The target is a DUF4873 domain-containing protein from Streptomonospora.

Target sequence: MSGMGDDEEEYHGPADLDFGESTAAVEAHVAGHFDPLMGAYRWVGRVAASPRVAEAVAAGRTSVLLRTPGGHEGRGTLSGPDVWGGYRVEGTGAPPFAVPEVDPARD

Starting nanobody, numbered sequentially like the target: EVQLVESGGGVVQPGGSLRLSCVASRISISSSSMAWYRQTPGNQRDWLATIFGSGSIYYADSVKGRFTVSRDNAKNTVYLQMNSLRPEDTALYYCRDLNRKYWGQGTLVTVSS

Predicted complex (target, then binder):
């Protein structure tokens, strides 16, 4: 039974990274949870290696909007690269994937 | 005022085809991420397809292979070509500018025998 997995929100798939002046298509794996201490949703993940992302980060552009095909977007910060050329991305607030609304019946 | 206007809806038989258009006024959508959704009564809008500002295109599994998104920047228009239509495709179809968060008013598609 995977009941605990139903409480985790995540996205695996294609996404668009928006650096403001340019965009890059990436493969993204992100997940998140609500952080009651901050009073905000937190999300974190990785984007796969991309020459356009590497070029943008080398130019000092690490603040991004990550958009997914369903119309969700999240503001995040890139860090890296790792040994595989990918980048960590993390943010707070609205995530780039659907989050279930609070359901009073579940409390 | 800024508007997205969908058109091309109508009544077709199962197996038929329709092409929907979404024309923008007062804004350019040539670099916007644009998406198509549909809605049946009592339900939330279902995502169908997105064309990113980067040019990459993605589809929901329910329509992949049957629907095709395209863009004509000279006409400031995004299209949804719908083939092999089924009764369950009956819905109000909307386009959306994902960058600016604008919705169109919708165009009705009815697929019935």
């Amino acid at each position: 039974m995977s009941g605990m997995g139903d409480d985790e929100e995540e996205y695996h798939g294609p996404a668009d990274l928006d650096f403001g002046e340019s965009t890059a298509a990436v493969e993204a794996h992100v997940a998140g949870h609500f952080d009651p201490l901050m009073g905000a949703y937190r999300w974190v993940g990785r984007v796969a290696a991309s020459p356009r992302v590497a070029e943008a980060v080398a130019a000092g552009r690490t603040s991004v909007l990550l958009r997914t095909p369903g119309g969700h977007e999240g503001r995040g910060t890139l860090s890296g690269p790792d040994v595989w050329g990918g980048y960590r991305v993390e943010g707070t607030g609205a995530p780039p994937f659907a989050v279930p609304e609070v359901d009073p019946a579940r409390d | 005022e800024v508007q997205l206007v969908e058109s091309g809806g109508g009544v077709v038989q199962p197996g038929g085809s329709l092409r929907l258009s979404c024309v923008a006024s007062r804004i350019s959508i040539s670099s916007s991420s644009m998406a198509w959704y549909r809605q049946t009564p009592g339900n939330q809008r279902d995502w169908l397809a997105t064309i990113f500002g980067s040019g990459s295109i993605y589809y929901a599994d329910s329509v992949k292979g049957r629907f095709t998104v395209s863009r004509d920047n000279a006409k400031n228009t995004v299209y949804l070509q719908m083939n092999s239509l089924r009764p369950e495709d009956t819905a109000l179809y909307y386009c959306r500018d994902l960058n600016r968060k604008y919705w169109g008013q919708g165009t009705l598609v009815t697929v019935s025998s």

All structures and binding outcomes here came from computed predictions, not from measurements.

## Variant 1: S33D and S54A

The binder's Ser33, in CDR1, grazed the target's Asp16, while Ser54, in CDR2, lay lightly against target Asp16 and Ala25. Replacing both was predicted to diminish binding, so the starting design remained the template. No reliable pose emerged. An aspartate at 33 may have been repelled by Asp16, and alanine removed a hydroxyl that could have paired with that acid.

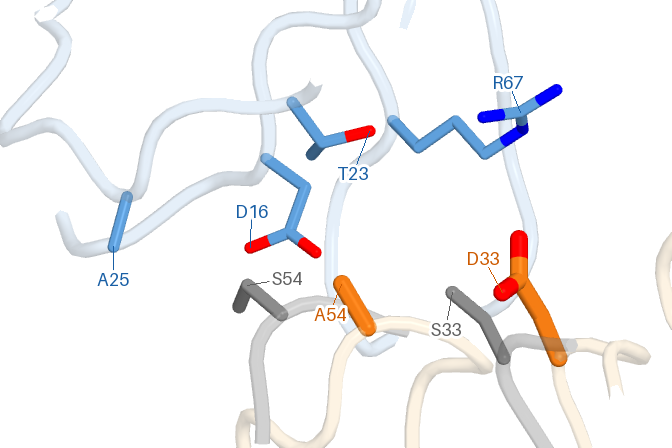
S33D and S54A near target Asp16, Thr23, Ala25 and Arg67, with old side chains gray, new ones orange and target residues blue. The close-ups each come from a single predicted structure, whose polar contacts are dashed; a bond that most other predictions lack is treated as absent in the text.

## Variant 2: S32N and S54T

The binder's Ser32, in CDR1, had no steady partner, and Ser54 only brushed the target. With asparagine and threonine there, predicted binding diminished and the pose became uncertain. Threonine keeps a hydroxyl, but its added methyl may have fitted poorly beside target Asp16.

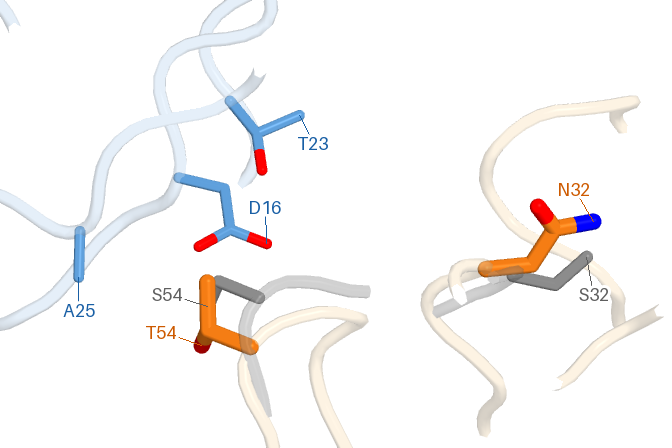
S54T and S32N with target Asp16, Thr23 and Ala25.

## Variant 3: Y58I and L98A

Tyr58 in the binder's CDR2 rested on target Pro14 and Pro69, while Leu98 in CDR3 skimmed target Pro69, Gly71 and Glu73. Binding was expected to diminish with these edits, and the complex could not be modelled with confidence. Both shrank a side chain, possibly leaving gaps around Pro69.

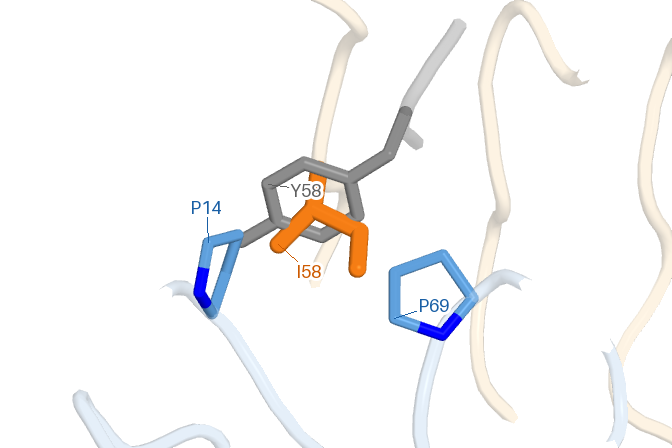
Y58I beside target Pro14 and Pro69.

## Variant 4: T50S and S56T

In CDR2, the binder's Thr50 lay against target Pro69 and hydrogen-bonded to its backbone, whereas Ser56 made no lasting contact. This pair was predicted to diminish binding and gave no dependable pose. Serine could still donate the hydrogen bond, but it lacks the methyl that may have seated Thr50 against the proline.

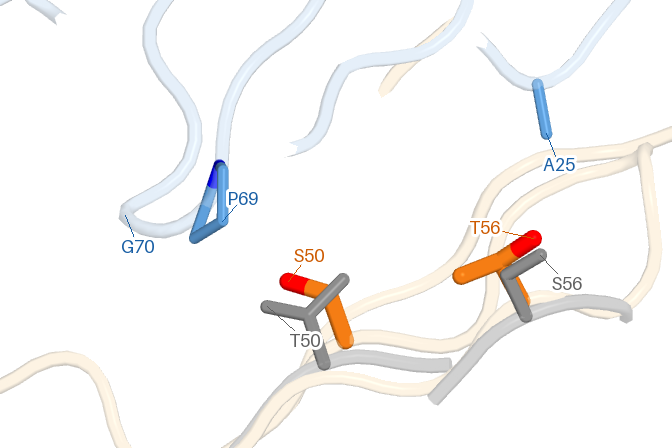
T50S and S56T with target Ala25, Pro69 and Gly70.

## Variant 5: R96N and K101N

Two positive residues of the binder's CDR3 were neutralized: Arg96, at the fringe of target Gly71, and Lys101, which formed a salt bridge with target Glu73. Modelled binding diminished, and the docking was unresolved. Asparagine cannot form that salt bridge, a plausible cost, although the Arg96 edit may also have contributed.

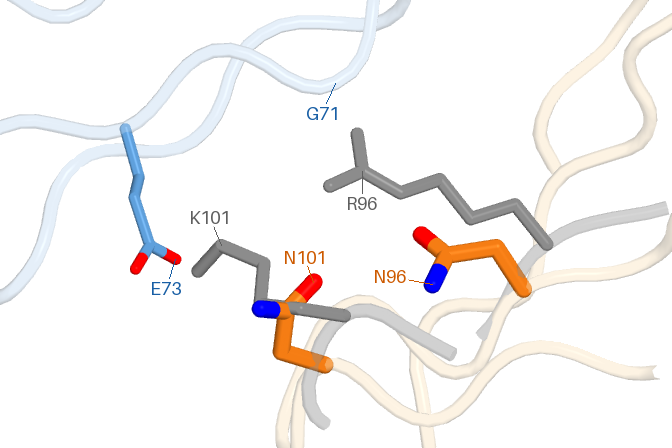
K101N and R96N near target Gly71 and Glu73.

## Variant 6: Y58V and L98I

The binder's Tyr58, on target Pro14 and Pro69, became valine, and Leu98, loosely near target Gly71, became isoleucine. Together the edits were predicted to boost binding, and this variant became the template.

Val58 kept both proline contacts, showing that the modelled packing needed no aromatic ring, and Ile98 settled against Gly71. Elsewhere, the backbone of binder Gly53 gained a hydrogen bond to target Asp16, and Ser54 closed onto target Ala25. CDR2 seemed to sit more snugly, though neither edit could be credited alone.

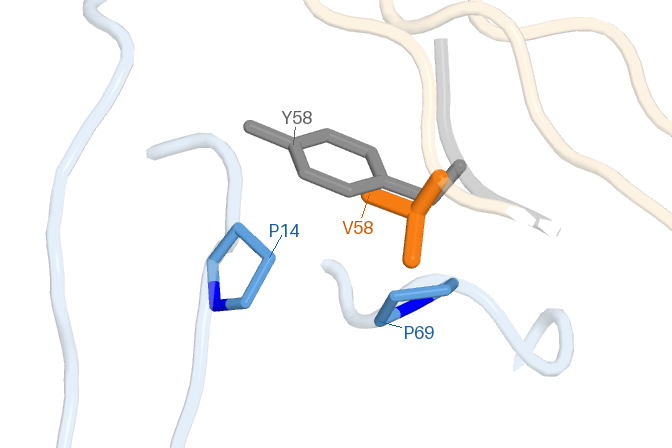
Y58V beside target Pro14 and Pro69.

## Variant 7: F52Y and G53R

In the template's CDR2, Phe52 covered target Pro14, Ala15, Asp16, Thr68 and Pro69, and Gly53 bonded to Asp16 through its backbone. The variant was predicted to diminish binding sharply, with no trustworthy pose. A hydroxyl on the enclosed ring, or a long side chain where glycine had none, could have pushed the loop away.

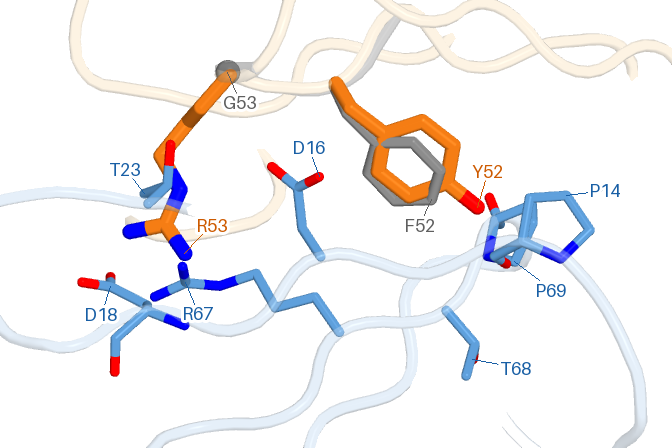
F52Y and G53R overlaid on the template's pose, with target Pro14, Asp16, Asp18, Arg67 and Pro69.

## Variant 8: S33A and S54N

Binder Ser33 lightly touched target Asp16 and Arg67. Ser54 now hydrogen-bonded to Asp16 through both backbone and side chain, and lay against target Ala25. These edits greatly diminished predicted binding and left the orientation in doubt. Asparagine is polar too, but its longer reach may not have matched serine's geometry.

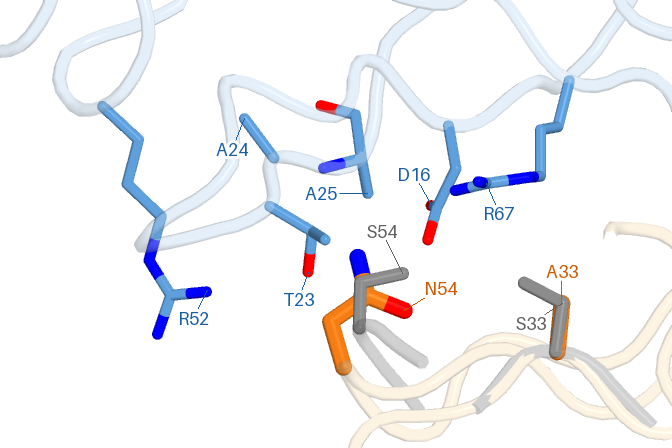
S54N and S33A laid onto the template's pose, near target Asp16, Thr23, Ala25 and Arg67.

## Variant 9: G53D and R96L

This variant replaced binder Gly53, backbone-bonded to target Asp16, and Arg96, marginally in contact with target Gly71. A steep drop in binding was predicted, and no convincing complex formed. Aspartate would have brought both bulk and a like charge close to Asp16.

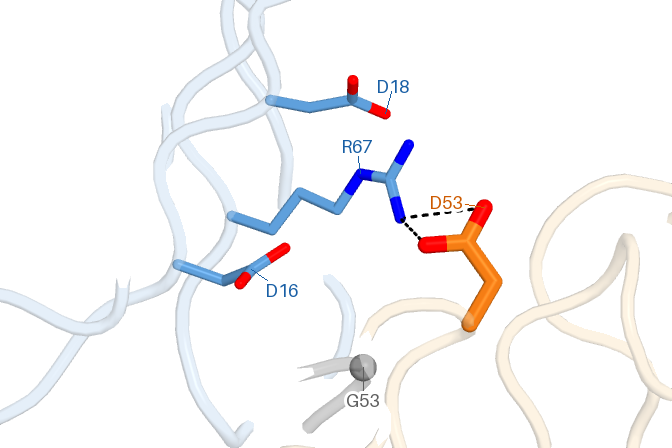
G53D near target Asp16, Asp18 and Arg67.

## Variant 10: V58L and R96I

Binder Val58 sat against target Pro14 and Pro69, while Arg96 just reached target Gly71. Changing both was expected to diminish binding severely, and the pose was unreliable. Leucine may have fitted the prolines less well than valine, or the arginine may have mattered in a way its sparse contacts did not explain.

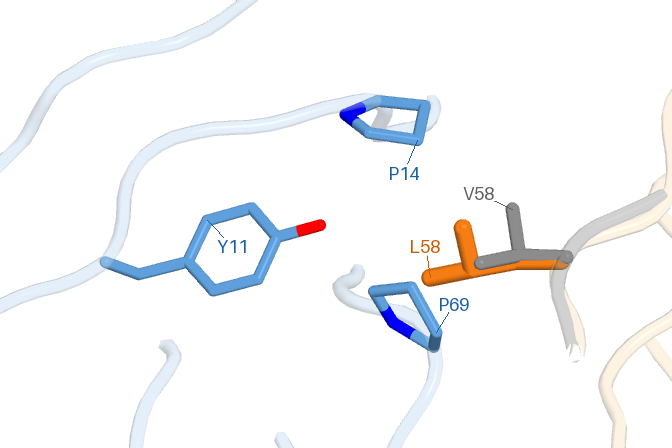
V58L superposed on the template's pose, with target Tyr11, Pro14 and Pro69.

## Variant 11: F52W and N99Y

Larger aromatic residues replaced binder Phe52, which spanned the target's Pro14 and Pro69 segments, and CDR3's Asn99, which leaned on target Arg67. Computed binding diminished greatly, without a credible pose. Both sites were already in contact, so the added volume may have caused crowding.

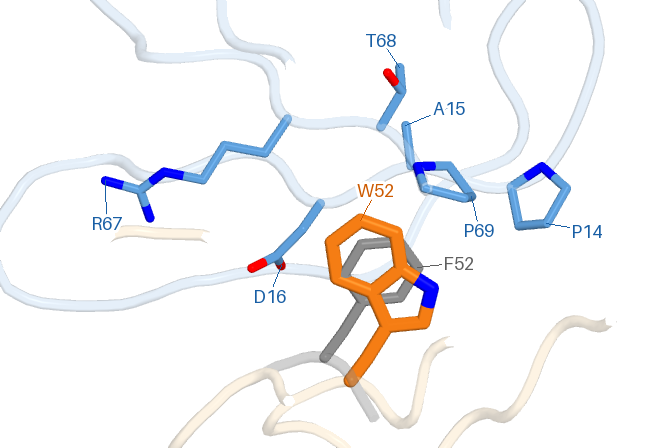
F52W among target Pro14, Ala15, Asp16, Arg67, Thr68 and Pro69.

## Variant 12: F52Y and I98V

Binder Phe52, between the target's prolines, again gained a hydroxyl, while Ile98, against target Gly71, lost a carbon. Small as they were, the edits were predicted to diminish binding heavily, and placement was uncertain. The repeated loss cast suspicion on Tyr52, though it was never tried alone.

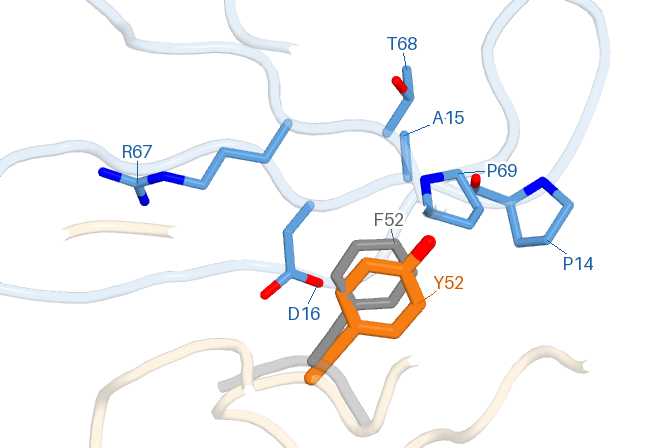
F52Y overlaid on the template's pose, with target Pro14, Ala15, Asp16, Thr68 and Pro69.

## Variant 13: F52R and K101Y

These edits removed the binder's broadly contacting Phe52 ring and the Lys101 that paired with target Glu73. Predicted binding fell far below the template's, with no firm docking. Arginine probably suited the largely nonpolar proline surface poorly, and tyrosine offered no charge to the glutamate.

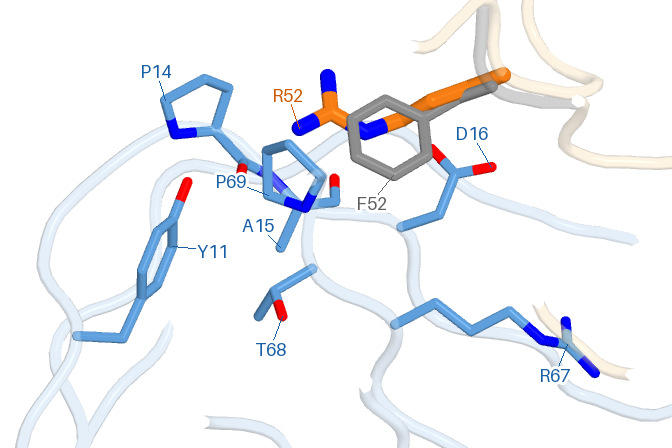
F52R placed on the template's pose, near target Pro14, Asp16, Arg67 and Pro69.

## Variant 14: S33R and S54W

Bulky residues replaced two binder serines: Ser33, at the edge of target Asp16 and Arg67, and Ser54, hydrogen-bonded to Asp16. The combination was predicted to diminish binding greatly and yielded no secure pose. Tryptophan removed the hydroxyl and may have been too large, while Arg33 risked repulsion from Arg67.

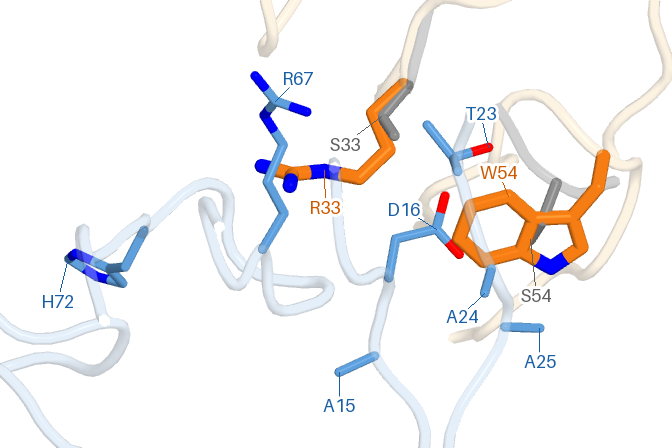
S54W and S33R laid onto the template's pose, with target Asp16, Thr23, Ala25 and Arg67.

## Variant 15: T50S and G53A

Binder Thr50, bonded to target Pro69, lost a methyl, and Gly53, bonded to target Asp16, gained one. Expected binding diminished drastically, and the arrangement of the complex was unclear. Weaker packing at 50 could have been responsible, as could a loop shape that needed glycine at 53.

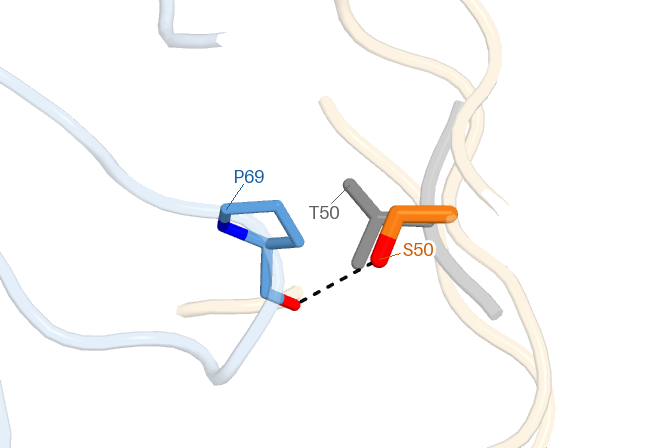
T50S beside target Pro69.

## Variant 16: S56L and I98H

In the binder, Ser56 made only glancing contact with target Ala25, and Ile98 lay against target Gly71. Leucine and histidine at these positions were predicted to boost binding greatly, and the variant became the template.

Leu56 pressed against Ala25, and His98 kept the Gly71 contact. Binder Gly53 lost its bond to target Asp16, but Ser54 gained a backbone hydrogen bond to target Thr23 and a contact with Ala24. Leucine may have covered the small nonpolar alanine and helped align CDR2 along this target strand, while histidine's flat ring could have suited the exposed backbone at glycine. Their contributions were not separated.

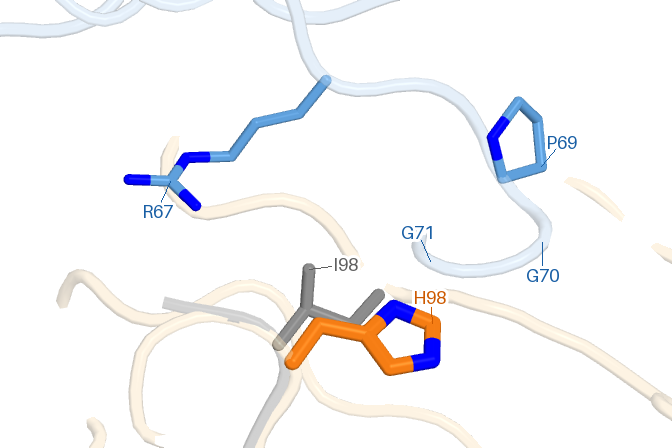
I98H with target Arg67, Pro69, Gly70 and Gly71.

## Variant 17: G53K and S54W

Binder Gly53 now only skirted target Asp16 and Thr23, whereas Ser54 hydrogen-bonded to both and lay against Ala24 and Ala25. Enlarging the two was predicted to diminish binding sharply, and no pose could be trusted. Although lysine complements aspartate in charge, this close-fitting stretch probably lacked room for the new side chains.

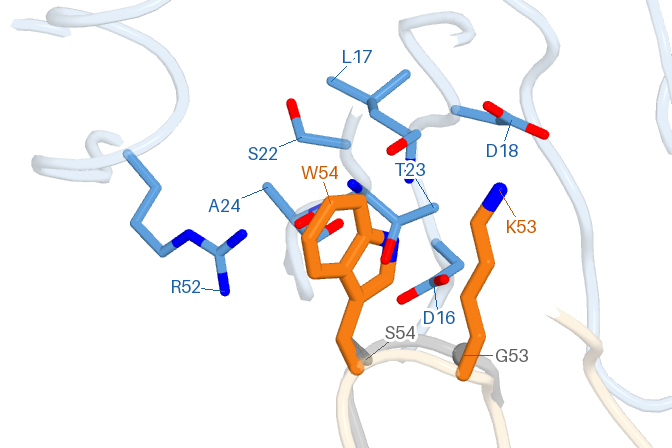
S54W and G53K superposed on the template's pose, with target Asp16, Asp18, Thr23 and Ala24.

## Variant 18: S54Y and N99D

Tyrosine replaced binder Ser54, with its bonds to target Asp16 and Thr23, and aspartate replaced Asn99, which rested on target Arg67. Predicted binding diminished greatly, and the template was kept.

Tyr54 merely lay against Thr23, without serine's hydrogen bonds. Asp99 formed a salt bridge with Arg67 but came close to the like charge of target Glu73. Binder His98 gained a hydrogen bond to the target's Gly71 backbone, yet three interactions disappeared: binder Tyr37 with target Gly70, Phe52 with Ala15, and Lys101 with Glu73. The new bonds apparently could not offset these losses.

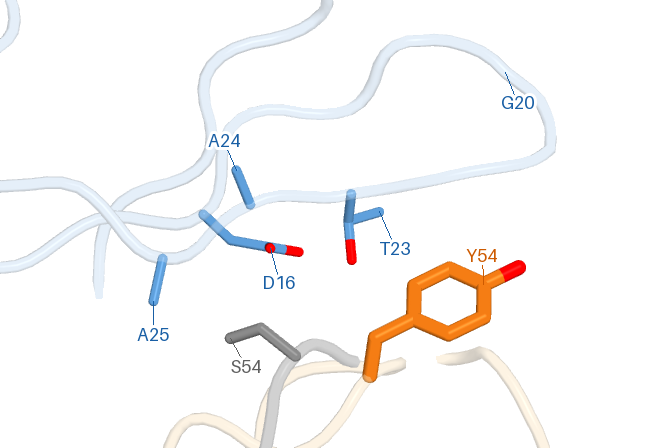
S54Y with target Asp16, Gly20, Thr23, Ala24 and Ala25.

## The resulting design

Variant 16 was the best overall, carrying S56L, Y58V and L98H. Its interface was modelled with confidence, and its predicted binding far exceeded that of the starting design.

Final sequence: EVQLVESGGGVVQPGGSLRLSCVASRISISSSSMAWYRQTPGNQRDWLATIFGSGLIVYADSVKGRFTVSRDNAKNTVYLQMNSLRPEDTALYYCRDHNRKYWGQGTLVTVSS

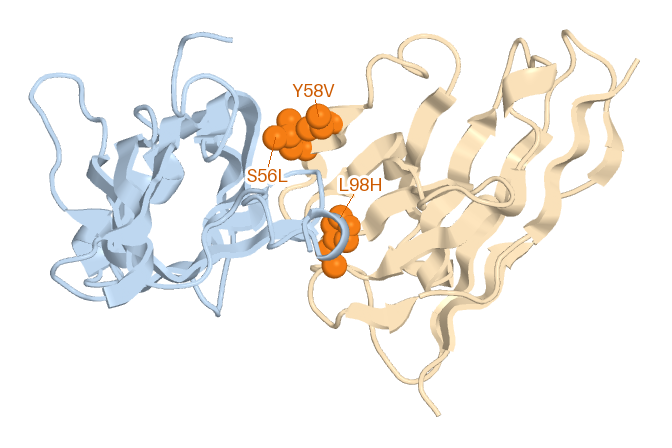
The final complex, with the target pale blue, the binder pale orange and side chains that differ from the start as orange spheres.

## What the target wants

The predictions favored a binder that gripped the target's Pro69–Gly70 loop. Binder Thr50 and the framework residues Tyr37 and Trp47, the latter two never varied, supplied hydrogen bonds to its backbone. An unmodified phenyl ring at binder position 52 and a compact valine at 58 provided nonpolar packing around the target's prolines.

Along the target's Asp16 and Thr23–Ala25 strands, the predictions favored glycine at binder position 53, a small hydrogen-bonding serine at 54 and a hydrophobic leucine at 56. In CDR3, they favored histidine at 98 against target Gly71, neutral asparagine at 99 against Arg67, and positive lysine at 101 opposite Glu73.

Because edits came in pairs, these preferences remain inferences. The predictions argued against bulk at binder positions 53 and 54, replacing Phe52, trimming Thr50, removing Arg96 or Lys101, and placing acidic side chains near target Asp16 or Glu73.